# Design review: a minibinder for FT-interacting protein 7

The target is FT-interacting protein 7 from Pentapetalae, and the sequence used may represent a single domain. The site is a surface of strands and adjoining loops, mixing hydrophobic and charged side chains.

Target sequence: MNSTRSKVYFSPTLHYLRVHVIAAQDLVPSDKSRPPDPIVRVELGNQGRTTRPSSMKTINPEWNEELMYVAWEPFNENIVVSVEDKDEVIGRVLIPLRNVKRRVENAKLPDAQWFGLQKPSLVKDEGGRRKINSLVEFIFDLP

Starting binder, 69 residues: QSPDREEARAAFQEFLRENRSDAAQAVELLRDAIEFYRAQGLDGDAIIRQVLAFLKQYARYLRRRRRRR

In silico complex, binder last:
């Protein structure tokens, strides 16, 4: 099929993924005796980045931060989102990168979306999760 | 004094301008791109070319994003 490719050394083209971490709603604090101080950790493969703490200690925080990642086809990685309160994970969601719609040239930014968080499993490699009412709002932009 | 190196320097400066509010993240992004290509087995000159292409694409994306607002 691609005889030109077989005659030269090719490397994958890198793409950039921008993750706008906007807000969360109805978080369940790790310690009931105090307001949460949440950050968001967003991981893509070995690339892990976090927000700064929000300006207010609340169960409905706003971060409005942009995190950046390198991505490559065929986009087999999952975006792993963890909301952490005092180094404890209080909610998590996995978003397959292949489900992120590619933005064509000159298109406007994607709309913000709310995602349901789940309580992380206490047993390693166990797939079970408990549903919670917490939500997190992102924009995922993959041009 | 390779033209690719000079062009890469200019592209990197533009990349930093576009990410001035979070220079540490911008440096980490560049490092991740370099390490990806190094793991592919590319030599230094090939890495520079591929990273330059990535920086140009990213800078162009940011400029177009601003114009549409």
């Amino acid at each position: 099929m691609n005889s030109t490719r077989s005659k030269v050394y090719f490397s994958p083209t890198l793409h950039y993924l921008r993750v706008h971490v906007i807000a969360a709603q109805d978080l369940v604090p790790s310690d009931k005796s105090r307001p949460p101080d949440p950050i968001v950790r967003v991981e893509l493969g070995n690339q892990g980045r976090t927000t700064r703490p929000s300006s207010m200690k609340t169960i409905n925080p706003e971060w409005n931060e942009e995190l950046m990642y390198v991505a490559w086809e065929p986009f087999n990685e999952n975006i792993v989102v963890s909301v952490e309160d005092k180094d404890e994970v209080i909610g998590r969601v996995l978003i397959p990168l292949r489900n992120v719609k590619r933005r064509v040239e000159n298109a406007k930014l994607p709309d913000a979306q709310w995602f349901g968080l789940q309580k992380p499993s206490l047993v390693k490699d166990e797939g079970g999760r408990r549903k919670i009412n917490s939500l997190v709002e992102f924009i995922f932009d993959l041009p | 004094q390779s033209p690719d190196r000079e062009e890469a320097r200019a592209a990197f400066q533009e990349f930093l301008r576009e990410n001035r509010s979070d220079a540490a993240q911008a440096v980490e992004l560049l490092r991740d791109a370099i390490e990806f290509y190094r793991a592919q087995g590319l030599d230094g000159d090939a890495i520079i070319r591929q990273v330059l292409a990535f920086l140009k694409q990213y800078a162009r994306y940011l400029r177009r994003r601003r114009r549409r607002r």

Binder helices 2 and 3 face the target's L14, Y16, M68 and V70, with salt bridges to its R49, E66 and E105. All structures and binding effects here are computed, not measured. Each mutant is built on the current lead, the best design so far, and substitutions are always in the binder.

## 1. Positions 57, 58 and 62

Following Q to R at position 57, Y to I at 58 and L to Q at 62, the complex shows greatly improved predicted binding. On helix 3, R57 turns a marginal contact into a hydrogen bond with the target's L14 backbone, plausibly through its longer reach. I58 packs against target Y16, whereas the tyrosine lay on target M68, and Q62 only grazes the surface. The credit cannot be divided, and all three carry forward.

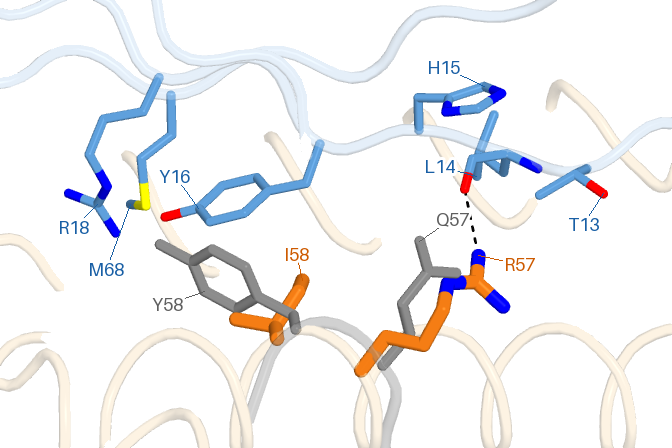
Q to R at 57 and Y to I at 58 near target L14, Y16 and M68, with old side chains gray, new ones orange and target residues blue. Dashes in these pictures mark polar contacts in a single prediction; some don't hold up in repeat predictions, and the text doesn't count them.

## 2. Positions 29 and 42

With L to I at position 29 and L to W at 42, predicted affinity declines. On helix 2, I29 keeps target M68 and V70 but loses Y16 and Y69, suggesting that a β-branched side chain covers this patch less well. In the loop, W42 settles against target S11. The current lead stands.

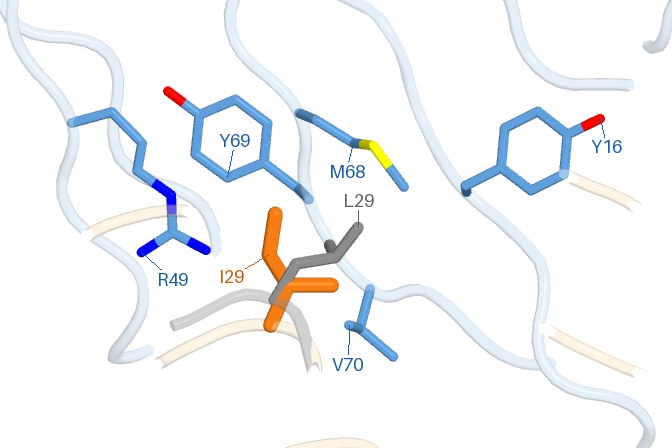
L to I at 29 beside target Y16, M68, Y69 and V70.

## 3. Positions 33 and 36

With A to P at position 33 and F to V at 36, predicted engagement fades sharply. The mutant cannot be placed reliably on the target. Proline may disrupt helix 2, and valine offers less surface than the ring that covered target P12, L14 and W72, but their effects are not separated. Neither is kept.

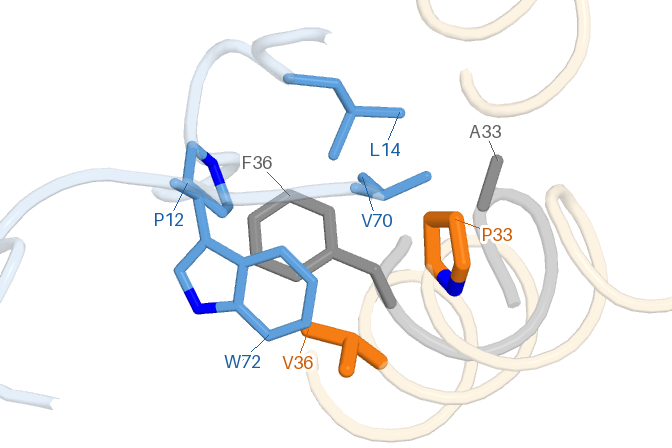
A to P at 33 and F to V at 36 near target P12, L14, V70 and W72.

## 4. Positions 29 and 50

The mutant with L to F at position 29 and Q to E at 50 is predicted to outperform the current lead. F29 meets the same target residues as leucine (Y16, M68, Y69 and V70), and its ring may fill the patch more fully. E50, on helix 3, brushes target S11, while binder Y61 gains a hydrogen bond to target R103. Both substitutions are adopted.

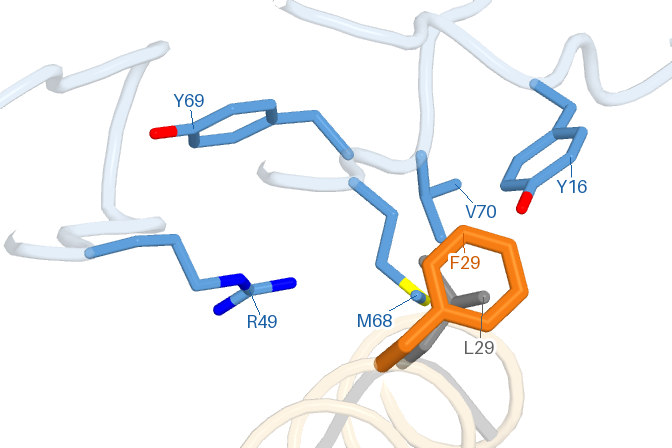
L to F at 29 among target Y16, M68, Y69 and V70.

## 5. Positions 36 and 40

On this prediction, F to V at position 36 with Q to K at 40 would strengthen binding. V36 keeps target L14 and W72 and gives up P12, against which binder K40 and Y37 now pack. Binder E50 also hydrogen-bonds to target S11. Both substitutions carry forward, and the tolerance of valine here points to proline as the likelier problem in mutant 3.

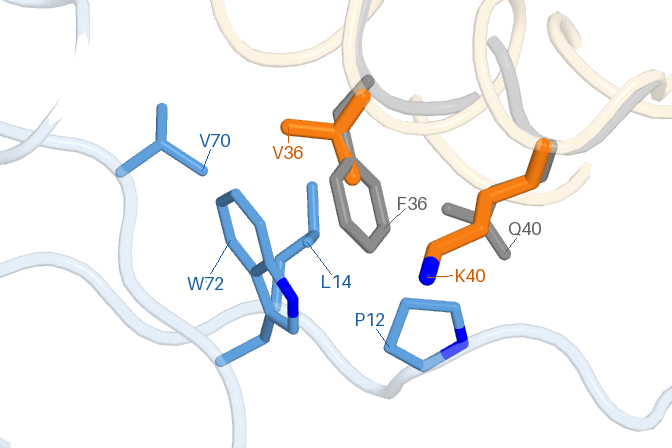
F to V at 36 and Q to K at 40 near target P12, L14 and W72.

## 6. Positions 37 and 62

Y to R at position 37 with Q to R at 62 gives a large predicted loss of affinity. R37 retains the hydrogen bond to the target's P12 backbone and the L14 contact, but loses the ring's packing on S11 and P12. R62 hardly reaches target Y16. Added positive charge beside a hydrophobic surface may be the cost, and the pair is dropped.

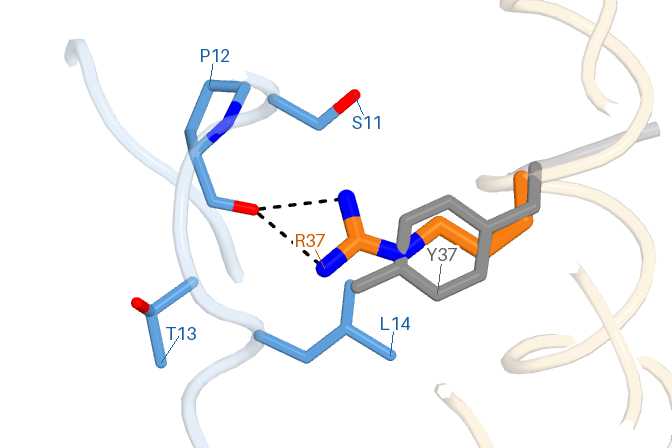
Y to R at 37 beside target S11, P12 and L14.

## 7. Positions 40 and 54

Following K to W at position 40 and F to T at 54, predicted binding is severely impaired. No dependable binding position emerges. F54, on helix 3, covered target L14, H15 and Y16, which a small polar threonine probably cannot do. Tryptophan may also crowd target P12. The current lead remains.

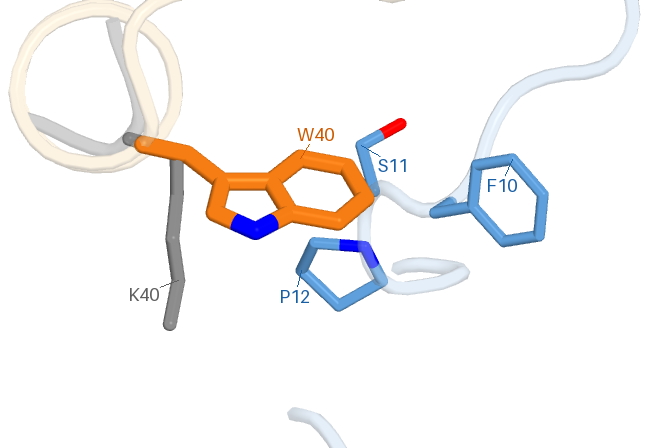
K to W at 40 near target F10, S11 and P12, with the mutant laid onto the earlier pose.

## 8. Positions 32 and 37

For D to Y at position 32 with Y to M at 37, predicted affinity holds about steady. Y32 trades a salt bridge with target R49 for broader packing across N46, Q47, V70 and W72, and binder E28 loses its bridge too. M37 keeps only target L14. New packing may offset the lost polar contacts, but neither substitution is adopted.

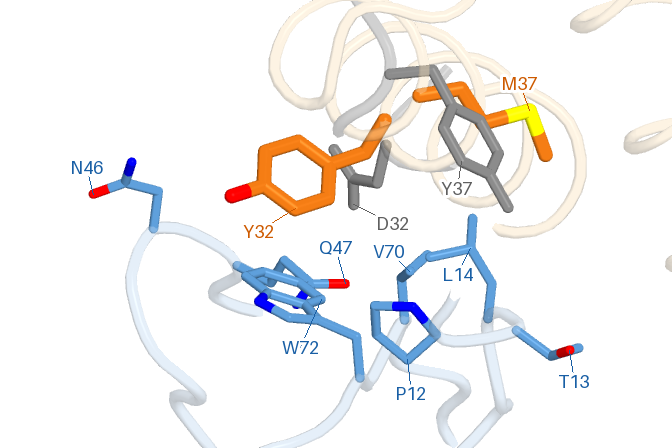
D to Y at 32 and Y to M at 37 near target L14, Q47, V70 and W72.

## 9. Positions 29, 58 and 65

With F to Y at position 29, I to A at 58 and R to V at 65, predicted engagement falls steeply. The binder's placement becomes uncertain. Tyrosine may bury a hydroxyl in the hydrophobic patch, and alanine probably leaves a gap at target Y16. Valine removes a like charge near target R18, but any benefit is hidden. All three are discarded.

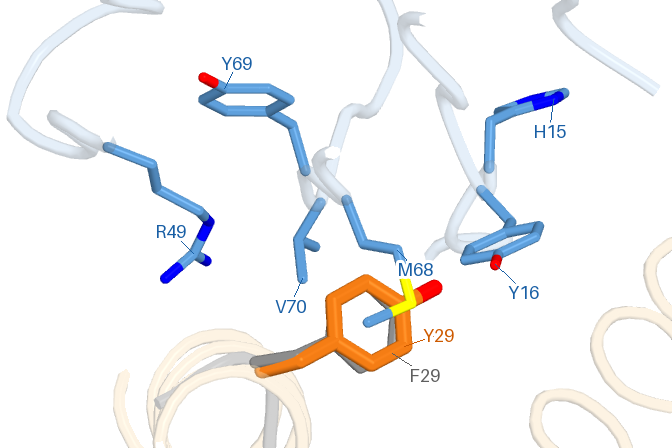
F to Y at 29 near target Y16, M68, Y69 and V70.

## 10. Positions 29 and 57

The mutant with F to V at position 29 and R to L at 57 is predicted to bind less well than the current lead. V29 reaches only target M68, echoing the reduced coverage with isoleucine. The leucine side chain at 57 cannot hydrogen-bond to the target's L14 backbone. Either loss could matter, and neither substitution stays.

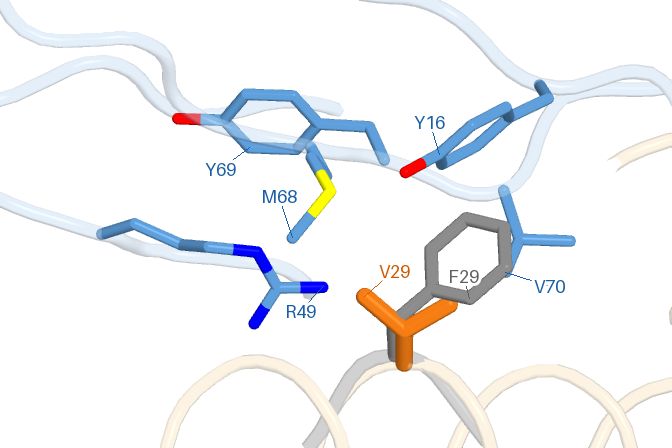
F to V at 29 beside target Y16, M68, Y69 and V70.

## 11. Positions 25 and 46

On this prediction, Q to E at position 25 with A to N at 46 would weaken binding. Q25, on helix 2, hydrogen-bonds to the target backbone at E66 and M68. Glutamate lacks the amide donor, loses those bonds and sits near the like-charged target E65. Binder position 46 makes no lasting contact either way, so position 25 is the likelier cause. The current lead is unchanged.

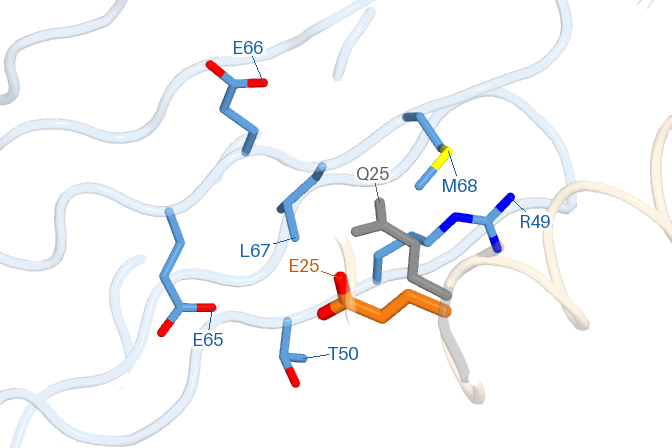
Q to E at 25 near target E65, E66, L67 and M68.

## 12. Positions 15, 28 and 32

F to W at position 15, E to R at 28 and D to S at 32 leave predicted affinity roughly level. On helix 1, W15 still lies on target M68. Both salt bridges to target R49 disappear, with R28 packing against it despite their like charges, while S32 touches target Q47 and V70. As in mutant 8, the bridges appear dispensable. Nothing carries forward.

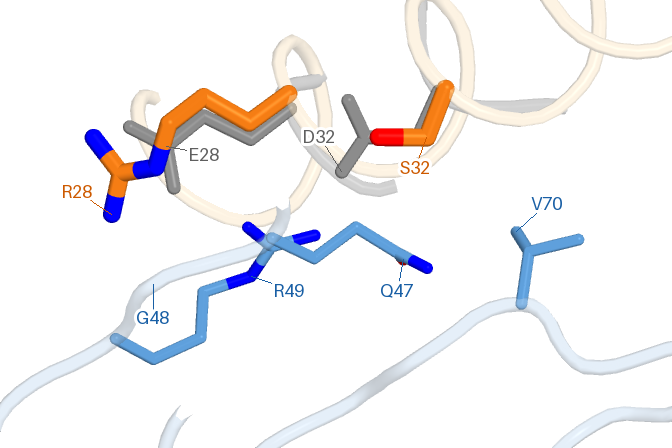
E to R at 28 and D to S at 32 near target Q47, R49 and V70.

## 13. Positions 25 and 49

Following Q to P at position 25 and R to I at 49, predicted binding is greatly impaired. P25 loses glutamine's hydrogen bonds and packing, only skims target M68, and may strain helix 2. Binder position 49 stays clear of the target, which again implicates position 25. Both are rejected.

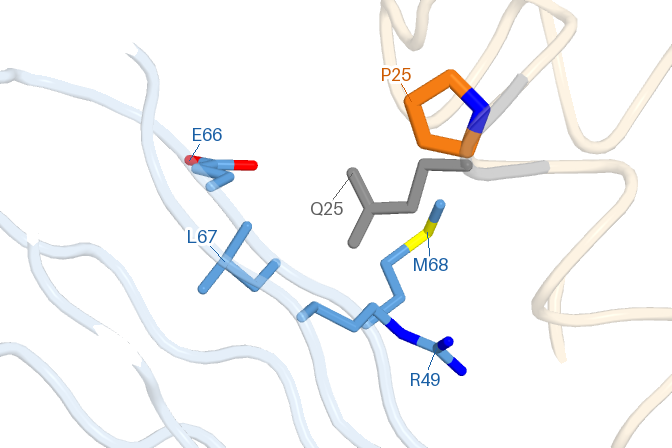
Q to P at 25 beside target R49, E66, L67 and M68.

## 14. Positions 42 and 58

For L to K at position 42 with I to V at 58, predicted affinity improves. K42 keeps target S11 but loses Y9, V58 still packs on target Y16, and binder R65 picks up target L109. These small shifts do not clearly explain the gain. The mutant becomes the current lead.

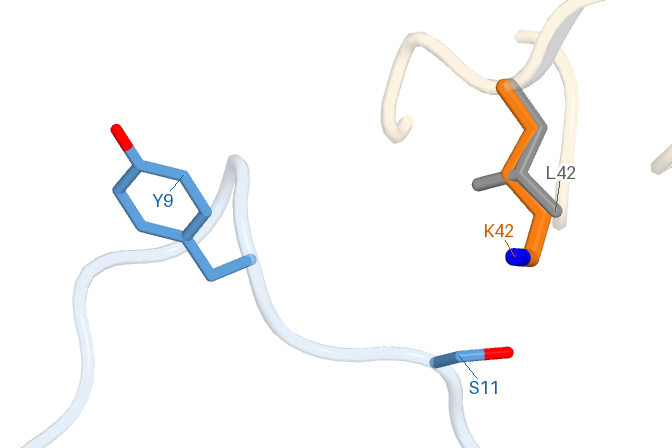
L to K at 42 near target Y9 and S11.

## 15. Positions 15 and 61

With F to V at position 15 and Y to R at 61, predicted engagement drops sharply. V15 falls short of target M68, and binder N19 and Q25 also stop packing there. R61 keeps target Y16 and P143 but loses the tyrosine's hydrogen bonds to R103 and D141, perhaps because a positive charge fits poorly near R103. Neither is retained.

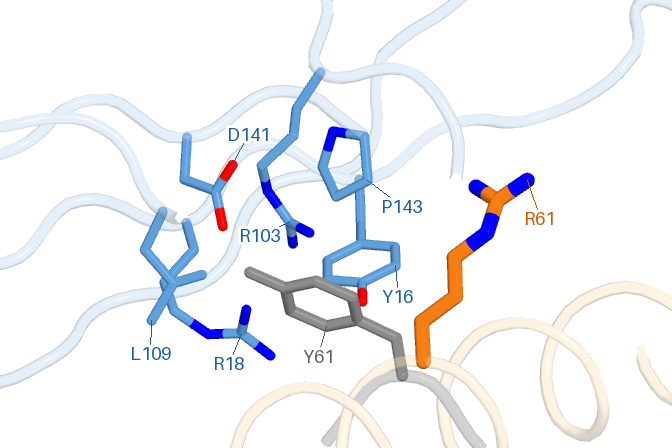
Y to R at 61 among target Y16, R103, D141 and P143.

## 16. Positions 25, 32 and 37

The mutant with Q to V at position 25, D to S at 32 and Y to R at 37 is predicted to perform far worse than the current lead. It has no convincing bound arrangement. Valine cannot supply glutamine's hydrogen bonds, and R37 also featured in a large loss in mutant 6. S32, tolerated in mutant 12, is less suspect. All are dropped.

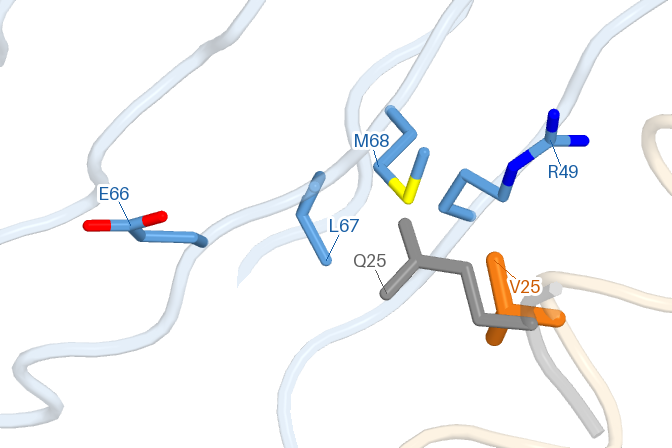
Q to V at 25 near target R49, E66 and M68, with the mutant laid onto the earlier pose.

## 17. Positions 25, 28 and 33

On this prediction, Q to G at position 25, E to D at 28 and A to S at 33 would make binding far weaker. The binder adopts a different pose: G25 grazes target Y16, D28 loses the bridge to target R49, and S33 hydrogen-bonds to target R18. Losing the glutamine anchor may allow the shift. The current lead stays.

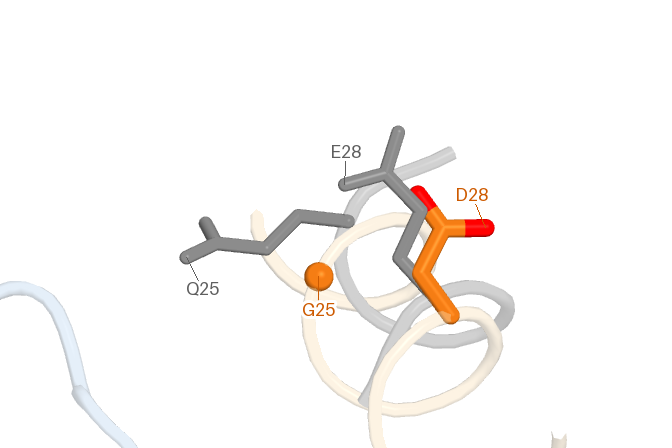
Q to G at 25 and E to D at 28, with the old binder laid onto the new pose and no target residue close enough to draw.

## The best design

Mutant 14 is best overall, combining the substitutions from mutants 1, 4, 5 and 14. Its interface is modelled with confidence, and its predicted binding is far better than the starting design's.

Final sequence: QSPDREEARAAFQEFLRENRSDAAQAVEFLRDAIEVYRAKGKDGDAIIREVLAFLKRVARYQRRRRRRR

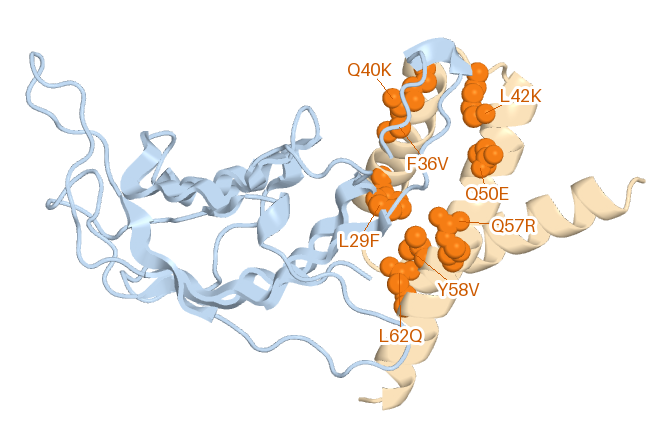
The final complex, with the target pale blue, the binder pale orange and side chains that differ from the start as orange spheres.

## What this target wants

Since substitutions always come in groups, these preferences are inferences. The predictions favor glutamine at binder position 25 to hydrogen-bond with the target backbone, and phenylalanine at 29 over the target's Y16, M68, Y69 and V70. They also favor binder F15 or W15 on target M68, F54 and a medium aliphatic residue at 58 on target Y16, and Y61 bonding to target R103 and D141. Along the target's S11 to L14 loop, the favored binder set is V36, Y37, K40, K42 and R57.

The salt bridges from binder positions 28 and 32 appear negotiable. The predictions argue against replacing Q25, shrinking F15 or F54, placing β-branched residues or tyrosine at 29, putting arginine at 37 or 61, and introducing proline into helix 2.